Recognition of a DUF1971 domain by a nanobody

The surface covered by this nanobody combines strands, loops and a short helical segment of a DUF1971 domain-containing protein from Sphingomonadales. All structures and binding outcomes described here are computed, and none has been measured.

The target sequence is MTEPYKSTPEFDQDSLPDALRKAHSTKEGVWGLLVVGKGAVRLVFHEPRREVSVRPGQPAVIPPQAVHHVETDGPMLMHVEFHTHDPSSAAG

The starting nanobody is QVQLVESGGGVVQAGGSLRLSCAASGSLFSDDIMAWYRQAPGNVRRLVAAIIVGSSVANYEDSVRGRFTISRDNAENTVSLQMNSLKPEDTAIYYCNVFPLDGERPDDDDSWGQGTQVTVSS

Backbone model:
């Protein structure tokens, strides 16, 4: 079972930091997990360009070094968890 | 590498107030998050409050919203947690944390303090 080693505070559509709204990535070996508690957010990967609508119960994995940003469209609650291994592979 | 020193903990009666302080040594950047976590005996460390260094946007755990205020002193590289209307369930070791959101920092990209004990007696 994979546990995150840290998490951001919960953000809403007004408090989401600019750093997450702009192109950024995590370091090698650092996996993000975008978790939505209410509403939805758009997770946009840059290379190759693709978009993921992230909703409650459907957290999205952010691989190490993948350039991405987050877009909001209306009220939402989200946070990001940080893992040292792929959190989607916790079944094992 | 940023080092953090917490202070301001102590013993207080329920309904009382305490002000925690966290002094950072080293450079903070505008997209860093400074946060307070707490850990009660036998429990995991949980987020209490967080503030974005450059924007002063703050968020709080629901159980402390309206009672605790996180604030940043822009001149002194410190973050404070004003804790009002304290309850026995607020008893915990309070830890300060800094972590960057950008991915360009070294692998040890967040820092924790040693913790400061807050004890609320009824």
């Amino acid at each position: 079972m994979t546990e995150p080693y840290k998490s951001t505070p919960e953000f809403d559509q007004d408090s989401l930091p600019d750093a997450l709204r702009k192109a950024h990535s995590t370091k090698e070996g650092v996996w993000g997990l975008l978790v939505v508690g209410k509403g939805a957010v758009r997770l946009v990967f840059h290379e190759p360009r693709r978009e993921v609508s992230v909703r409650p119960g459907q957290p999205a994995v952010i691989p190490p070094q993948a350039v991405h940003h987050v877009e909001t469209d209306g009220p939402m609650l989200m946070h990001v968890e940080f893992h040292t291994h792929d959190p989607s592979s916790a079944a094992g | 590498q940023v080092q953090l020193v917490e202070s301001g903990g102590g013993v207080v009666q329920a309904g009382g107030s305490l002000r925690l302080s966290c002094a950072a040594s080293g450079s903070l950047f505008s997209d860093d998050i400074m946060a307070w976590y707490r850990q009660a005996p036998g429990n995991v460390r949980r987020l209490v409050a967080a503030i974005i260094v450059g924007s002063s946007v703050a968020n709080y755990e629901d159980s402390v919203r309206g009672r605790f205020t996180i604030s940043r002193d822009n001149a002194e590289n410190t973050v404070s947690l004003q804790m009002n209307s304290l309850k026995p369930e607020d008893t915990a070791i309070y830890y300060c944390n800094v972590f960057p959101l950008d991915g360009e920092r070294p692998d040890d990209d967040d820092s924790w303090g040693q913790g400061t004990q807050v004890t609320v007696s009824s």

Residues are numbered sequentially along each chain, not by an antibody convention. Each trial is compared with the parent sequence, the best design up to that point.

In trial 1, L101->G/G103->S/R105->L is predicted to be unfavorable for binding. All three replacements lie in CDR3, the nanobody's third binding loop. Neither design can be placed reliably on the target, so contacts cannot explain the loss. The starting design remains the parent sequence.

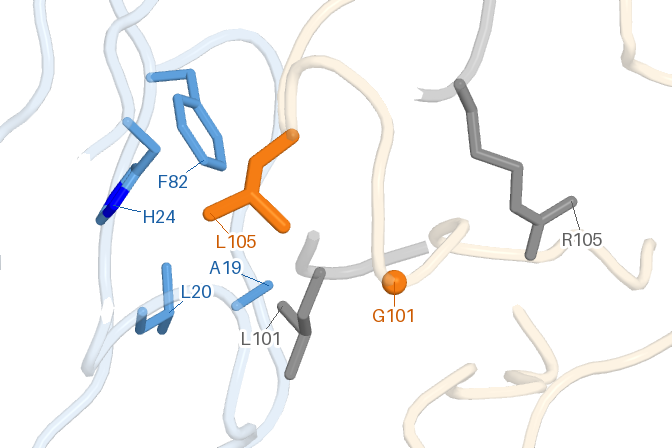
R105->L and L101->G near target A19, L20, H24 and F82, with the old binder laid onto the new pose, old side chains gray, new ones orange and target residues blue. Here and below, any dashes link polar atoms that lie close in one sampled model; only those that persist from model to model count as bonds in the text.

In trial 2, the predicted consequence of I33->F/N59->Y/G103->P is preserved binding. Aromatic rings enter CDR1 and CDR2 and a proline enters CDR3, but the binding geometry stays uncertain. The replacements are not kept.

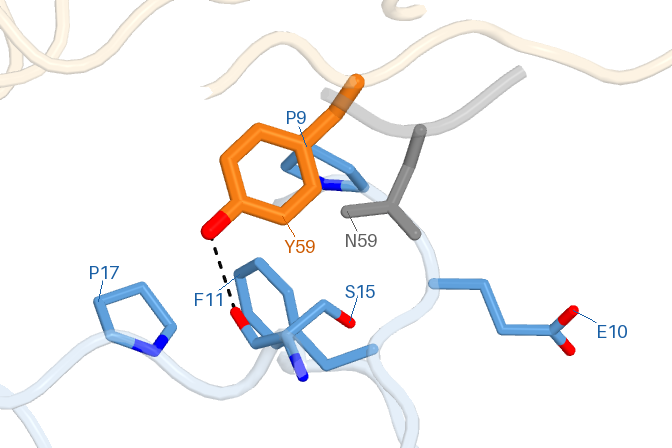
N59->Y near target P9, E10, F11, S15 and P17.

If I52->V/P106->I/D108->M is applied, as in trial 3, binding is expected to stay flat. Shortening a CDR2 side chain while making CDR3 more hydrophobic still yields no dependable pose, and the parent sequence stands.

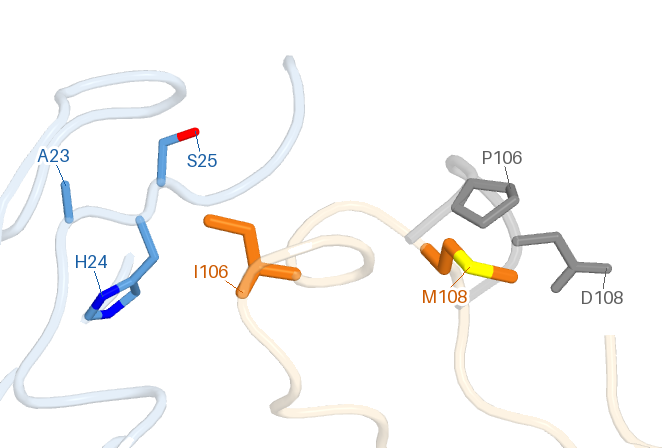
P106->I and D108->M near target A23, H24 and S25, with the old binder laid onto the new pose.

In trial 4, I33->A is predicted to be unfavorable for binding. Alanine removes most of a hydrophobic CDR1 side chain, but without a reliable pose the cost cannot be traced to a contact. Isoleucine stays.

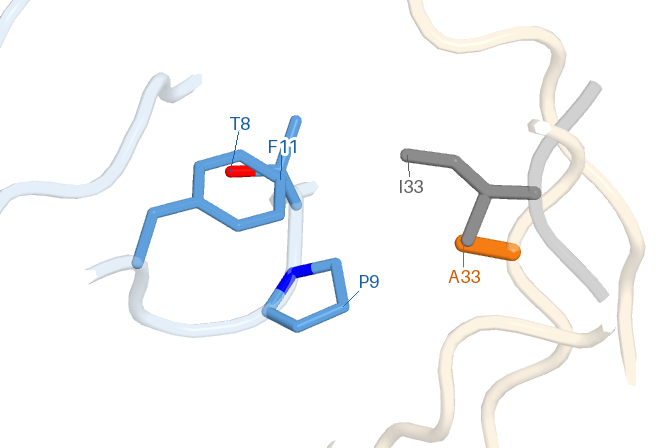
I33->A near target T8, P9 and F11.

In trial 5, the computed consequence of F29->D is strengthened binding. The nanobody now adopts a credible pose, yet the new aspartate in CDR1 makes no consistent contact with the target. The benefit may be indirect, perhaps through the shape of the loop. This design becomes the parent sequence.

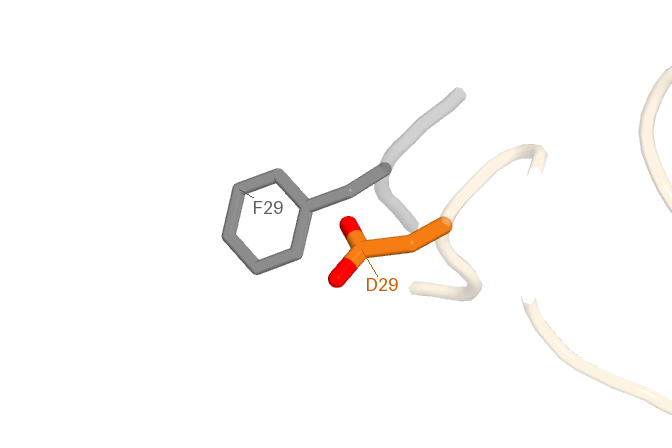
F29->D, with no target residue close enough to be drawn.

If N59->E is applied, in trial 6, predicted binding goes down sharply. N59 in CDR2 rests against target E10, whereas the variant has no well-defined pose. Repulsion between the two glutamates is a plausible cause. Asparagine is retained.

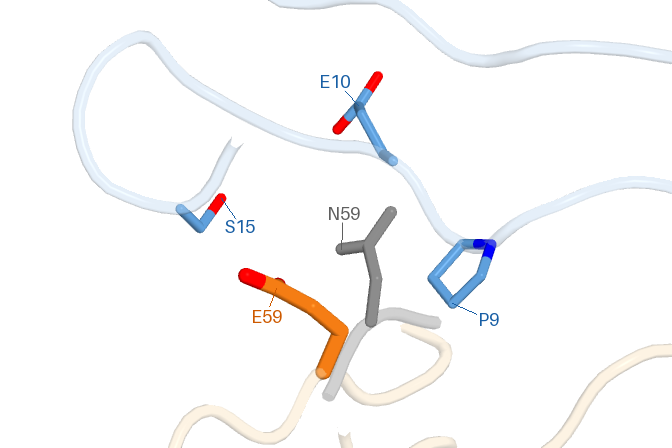
N59->E near target P9, E10 and S15.

In trial 7, I52->E is predicted to be favorable for binding. The isoleucine in CDR2 lies against target F11. With glutamate the pose shifts, and the new residue meets target P17 and D18 and hydrogen bonds to the backbone of D18 and A19. Backbone amides at the start of a helix are good partners for a carboxylate, which probably explains the fit.

The shift also moves binder I33 from target T8 and P9 to P17, brings binder D31 to target A19 and binder N59 to target S15, and breaks a hydrogen bond between binder N97 and target K6. The replacement is carried forward.

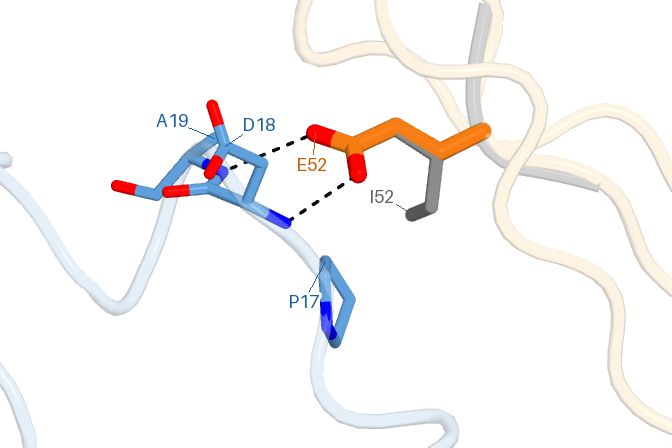
I52->E near target P17, D18 and A19, with the old binder laid onto the new pose.

In trial 8, the modelled consequence of E104->G is strengthened binding. This CDR3 glutamate only grazes target K6 and K27, and glycine is similarly loose against Y5, K27 and V30. Elsewhere, binder S55, P100 and P106 gain contact with target D18, K6 and T84, respectively, while binder D31 leaves target A19 and binder R105 leaves target Y5 and T84. Glycine's flexibility may let the loop settle more comfortably. The variant becomes the parent sequence.

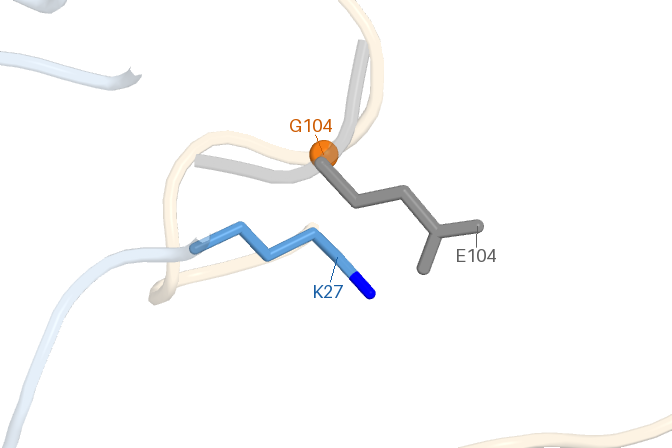
E104->G near target K27.

If S55->T is applied, in trial 9, binding is expected to go down. S55 in CDR2 sits against target D18, which threonine hardly reaches. The added methyl group may hinder a close approach, and serine stays.

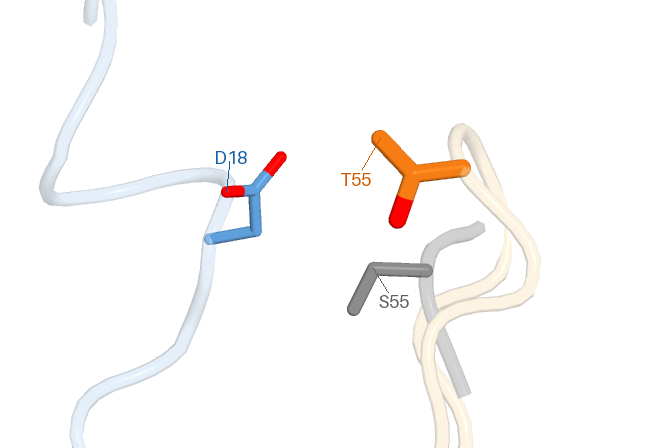
S55->T near target D18.

In trial 10, A58->G is predicted to be unfavorable for binding. A faint contact with target S15 disappears, and binder S55 loses its contact with target D18. Glycine may loosen this part of CDR2, and it is not adopted.

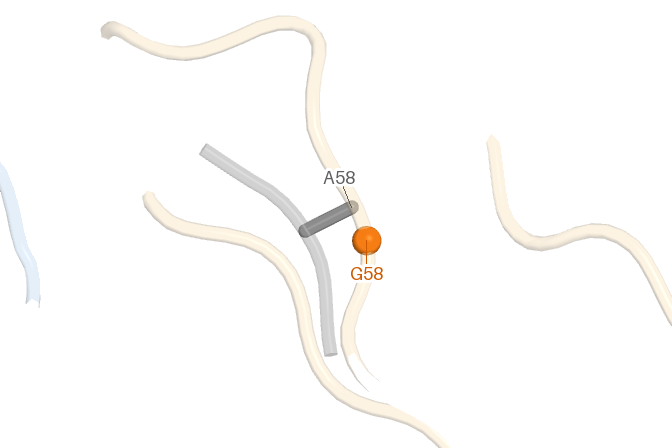
A58->G, with no target residue close enough to be drawn.

In trial 11, the predicted consequence of E52->I is greatly weakened binding. Isoleucine still touches target P17, but its side chain cannot hydrogen bond to the backbone of D18 and A19. Binder I33 slips from target P17 back to T8 and P9, and binder S55 and N59 lose target D18 and S15. A new contact between binder L101 and target H24 does not compensate. This reversal supports the importance of the backbone hydrogen bonds, and E52 is kept.

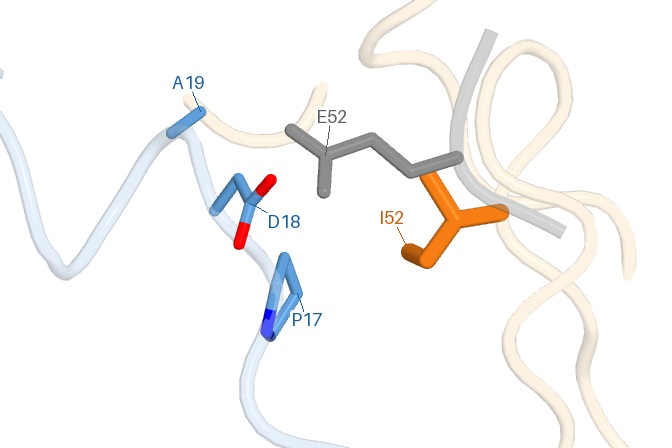
E52->I near target P17, D18 and A19.

If L101->F is applied, in trial 12, computed binding falls steeply. The CDR3 leucine nestles against target F11 and P17. Phenylalanine additionally reaches target T8, A19 and L20, and binder D31 regains A19. However, the salt bridges from binder D102 to target K27 and from binder D110 to target K6 break. Target D18 also loses binder S55 and comes close to the like charge of binder E52. The ring seems to gain contact at the expense of the surrounding polar interactions, and it is not kept.

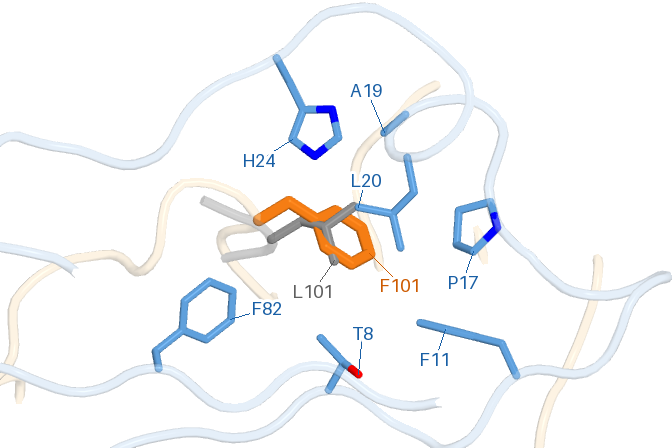
L101->F near target T8, F11, P17, A19 and L20.

In trial 13, L101->W is predicted to be strongly unfavorable for binding. In place of leucine's fit against target F11 and P17, there is no reliable pose at all. Together with the phenylalanine result, this suggests that the site accommodates bulky aromatics poorly. Leucine remains.

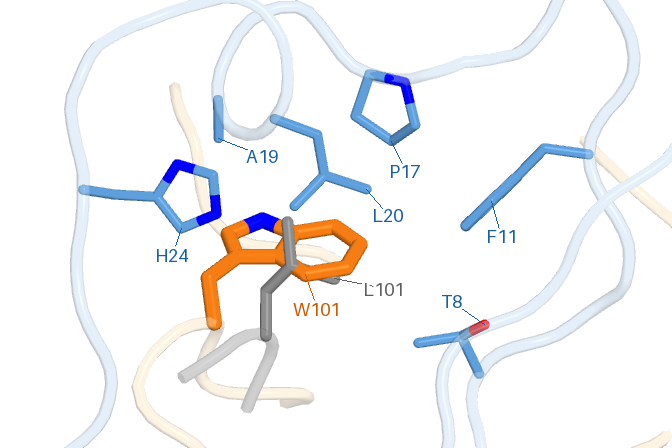
L101->W near target T8, F11, P17, A19, L20 and H24.

In trial 14, the expected consequence of D110->N is weakened binding. D110 in CDR3 forms a salt bridge with target K6, while asparagine finds no lasting partner. The two side chains are similar in size, so the negative charge is probably what matters. Aspartate stays.

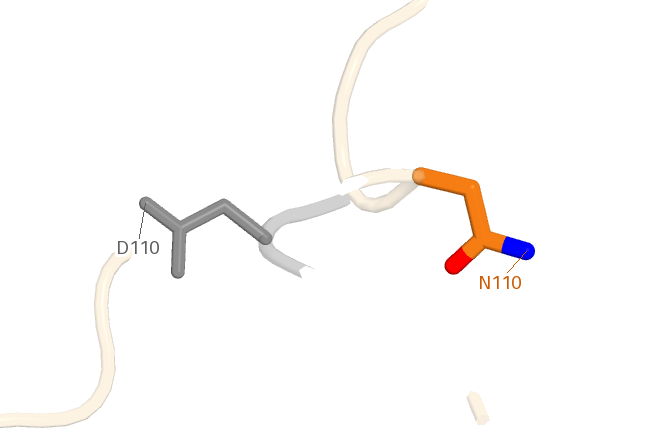
D110->N, with the old binder laid onto the new pose and no target residue close enough to be drawn.

If F99->H is applied, in trial 15, predicted binding stays about level. F99 in CDR3 covers target K6, S7, T8 and F82, whereas histidine lies against P9. The contacts do not explain why this exchange costs so little. The parent sequence is unchanged.

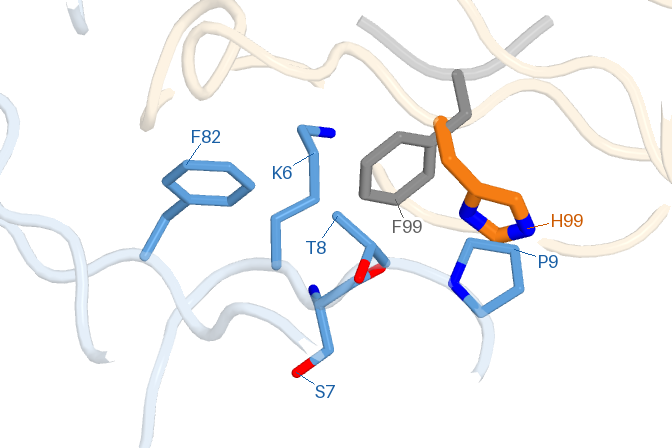
F99->H near target K6, S7, T8, P9 and F82.

In trial 16, P106->S is predicted to be neutral for binding. The CDR3 proline touches target Y5 and T84, and serine keeps only Y5, which suggests that the T84 contact contributes little. Proline is retained.

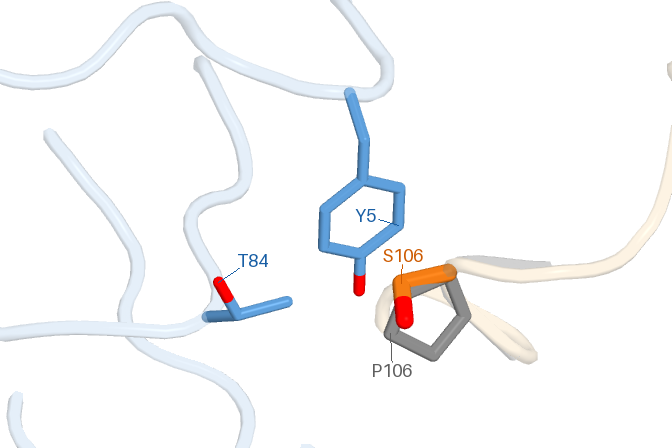
P106->S near target Y5 and T84.

In trial 17, the modelled consequence of G103->S is preserved binding. The hydrogen bond to target Y5 comes from the CDR3 backbone and survives the replacement. Serine adds contact with target F82 while binder P100 loses target K6, changes that may offset each other. Glycine stays.

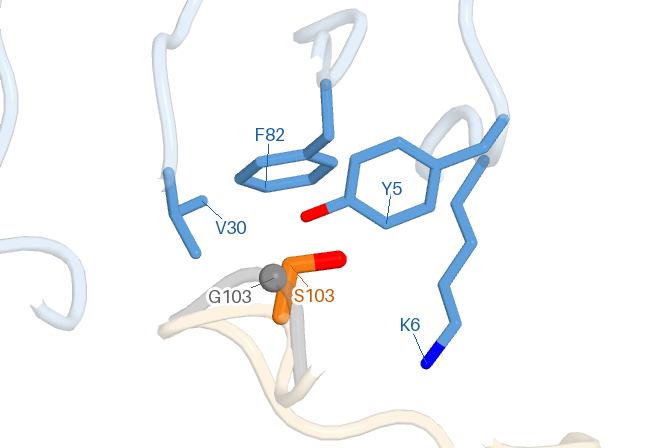
G103->S near target Y5, K6, V30 and F82.

If S56->N/V57->S/D108->E is applied, in trial 18, binding is expected to go up. In CDR2, position 56 has no stable target contact before or after, and position 57 trades packing against target S15 for a light touch on D18. Position 108 in CDR3 only brushes target K6 in either form. Target D18 also loses binder S55 and lies close to the like charge of binder E52. These contacts do not account for the gain, and no single replacement can be credited. All three pass into the parent sequence.

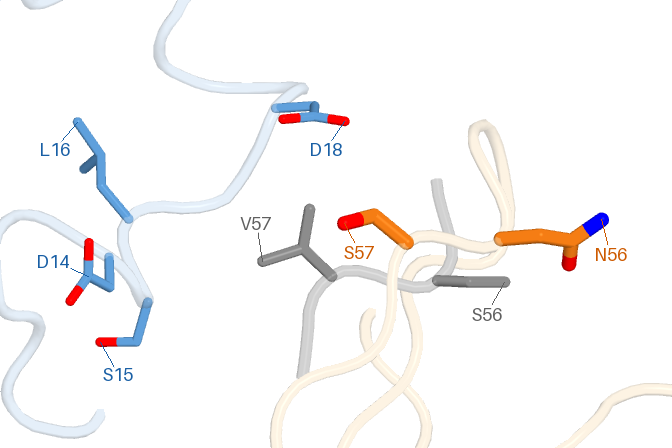
V57->S and S56->N near target D14, S15, L16 and D18.

In trial 19, I33->A is predicted to be neutral for binding. Position 33 and binder E52 both lose contact with target P17, and binder D31 loses target H24. In exchange, binder D29 forms a salt bridge with target K27, binder Y37 and L47 meet target P9, and the charges of binder E52 and target D18 separate. These changes may balance, and the contrast with trial 4 suggests that the cost of this replacement depends on the rest of the sequence. It is not adopted.

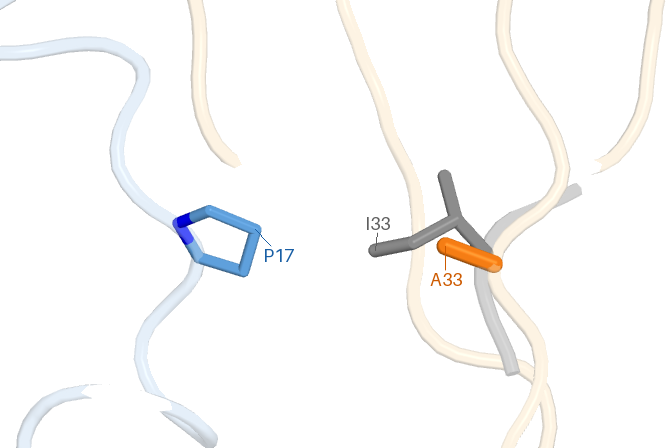
I33->A near target P17.

The best design overall is that of trial 18, carrying F29->D/I52->E/S56->N/V57->S/E104->G/D108->E. Its predicted binding is far better than that of the starting nanobody, although its interface is modelled with only moderate confidence.

Its sequence is QVQLVESGGGVVQAGGSLRLSCAASGSLDSDDIMAWYRQAPGNVRRLVAAIEVGSNSANYEDSVRGRFTISRDNAENTVSLQMNSLKPEDTAIYYCNVFPLDGGRPDEDDSWGQGTQVTVSS

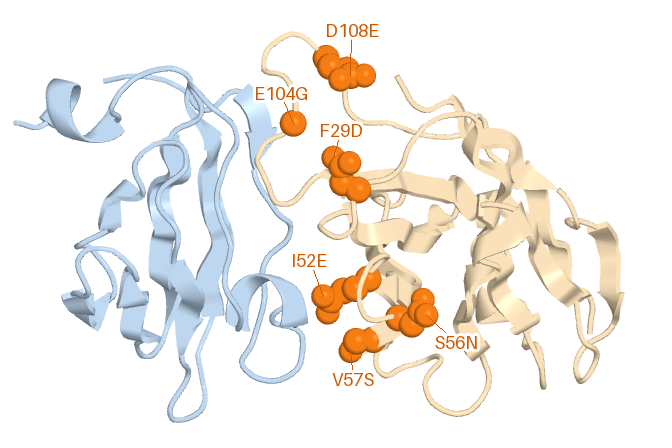
The whole final complex, with the target pale blue, the binder pale orange and side chains that differ from the start as orange spheres.

Against this target, the predictions favor a glutamate at binder position 52 to hydrogen bond with the backbone of target D18 and A19, a leucine at 101 against target P17, and a negative charge at 110 to pair with target K6. CDR3 also supplies a salt bridge from D102 to target K27, not tested on its own, and backbone hydrogen bonds to target Y5, H24 and K27. Aspartate at binder position 29 and glycine at 104 are favored despite little direct contact, as is the combination of N56, S57 and E108. Binder positions 99, 103 and 106 touch the target but tolerate the single replacements tried.

The predictions most strongly disfavor large aromatics at binder position 101, a return to isoleucine at 52, and glutamate at 59, at least in the pose where it faces target E10. They also weigh against threonine at 55, glycine at 58 and removal of the charge at 110. More hydrophobic contact appears to be a poor trade on this surface when it displaces hydrogen bonds and salt bridges.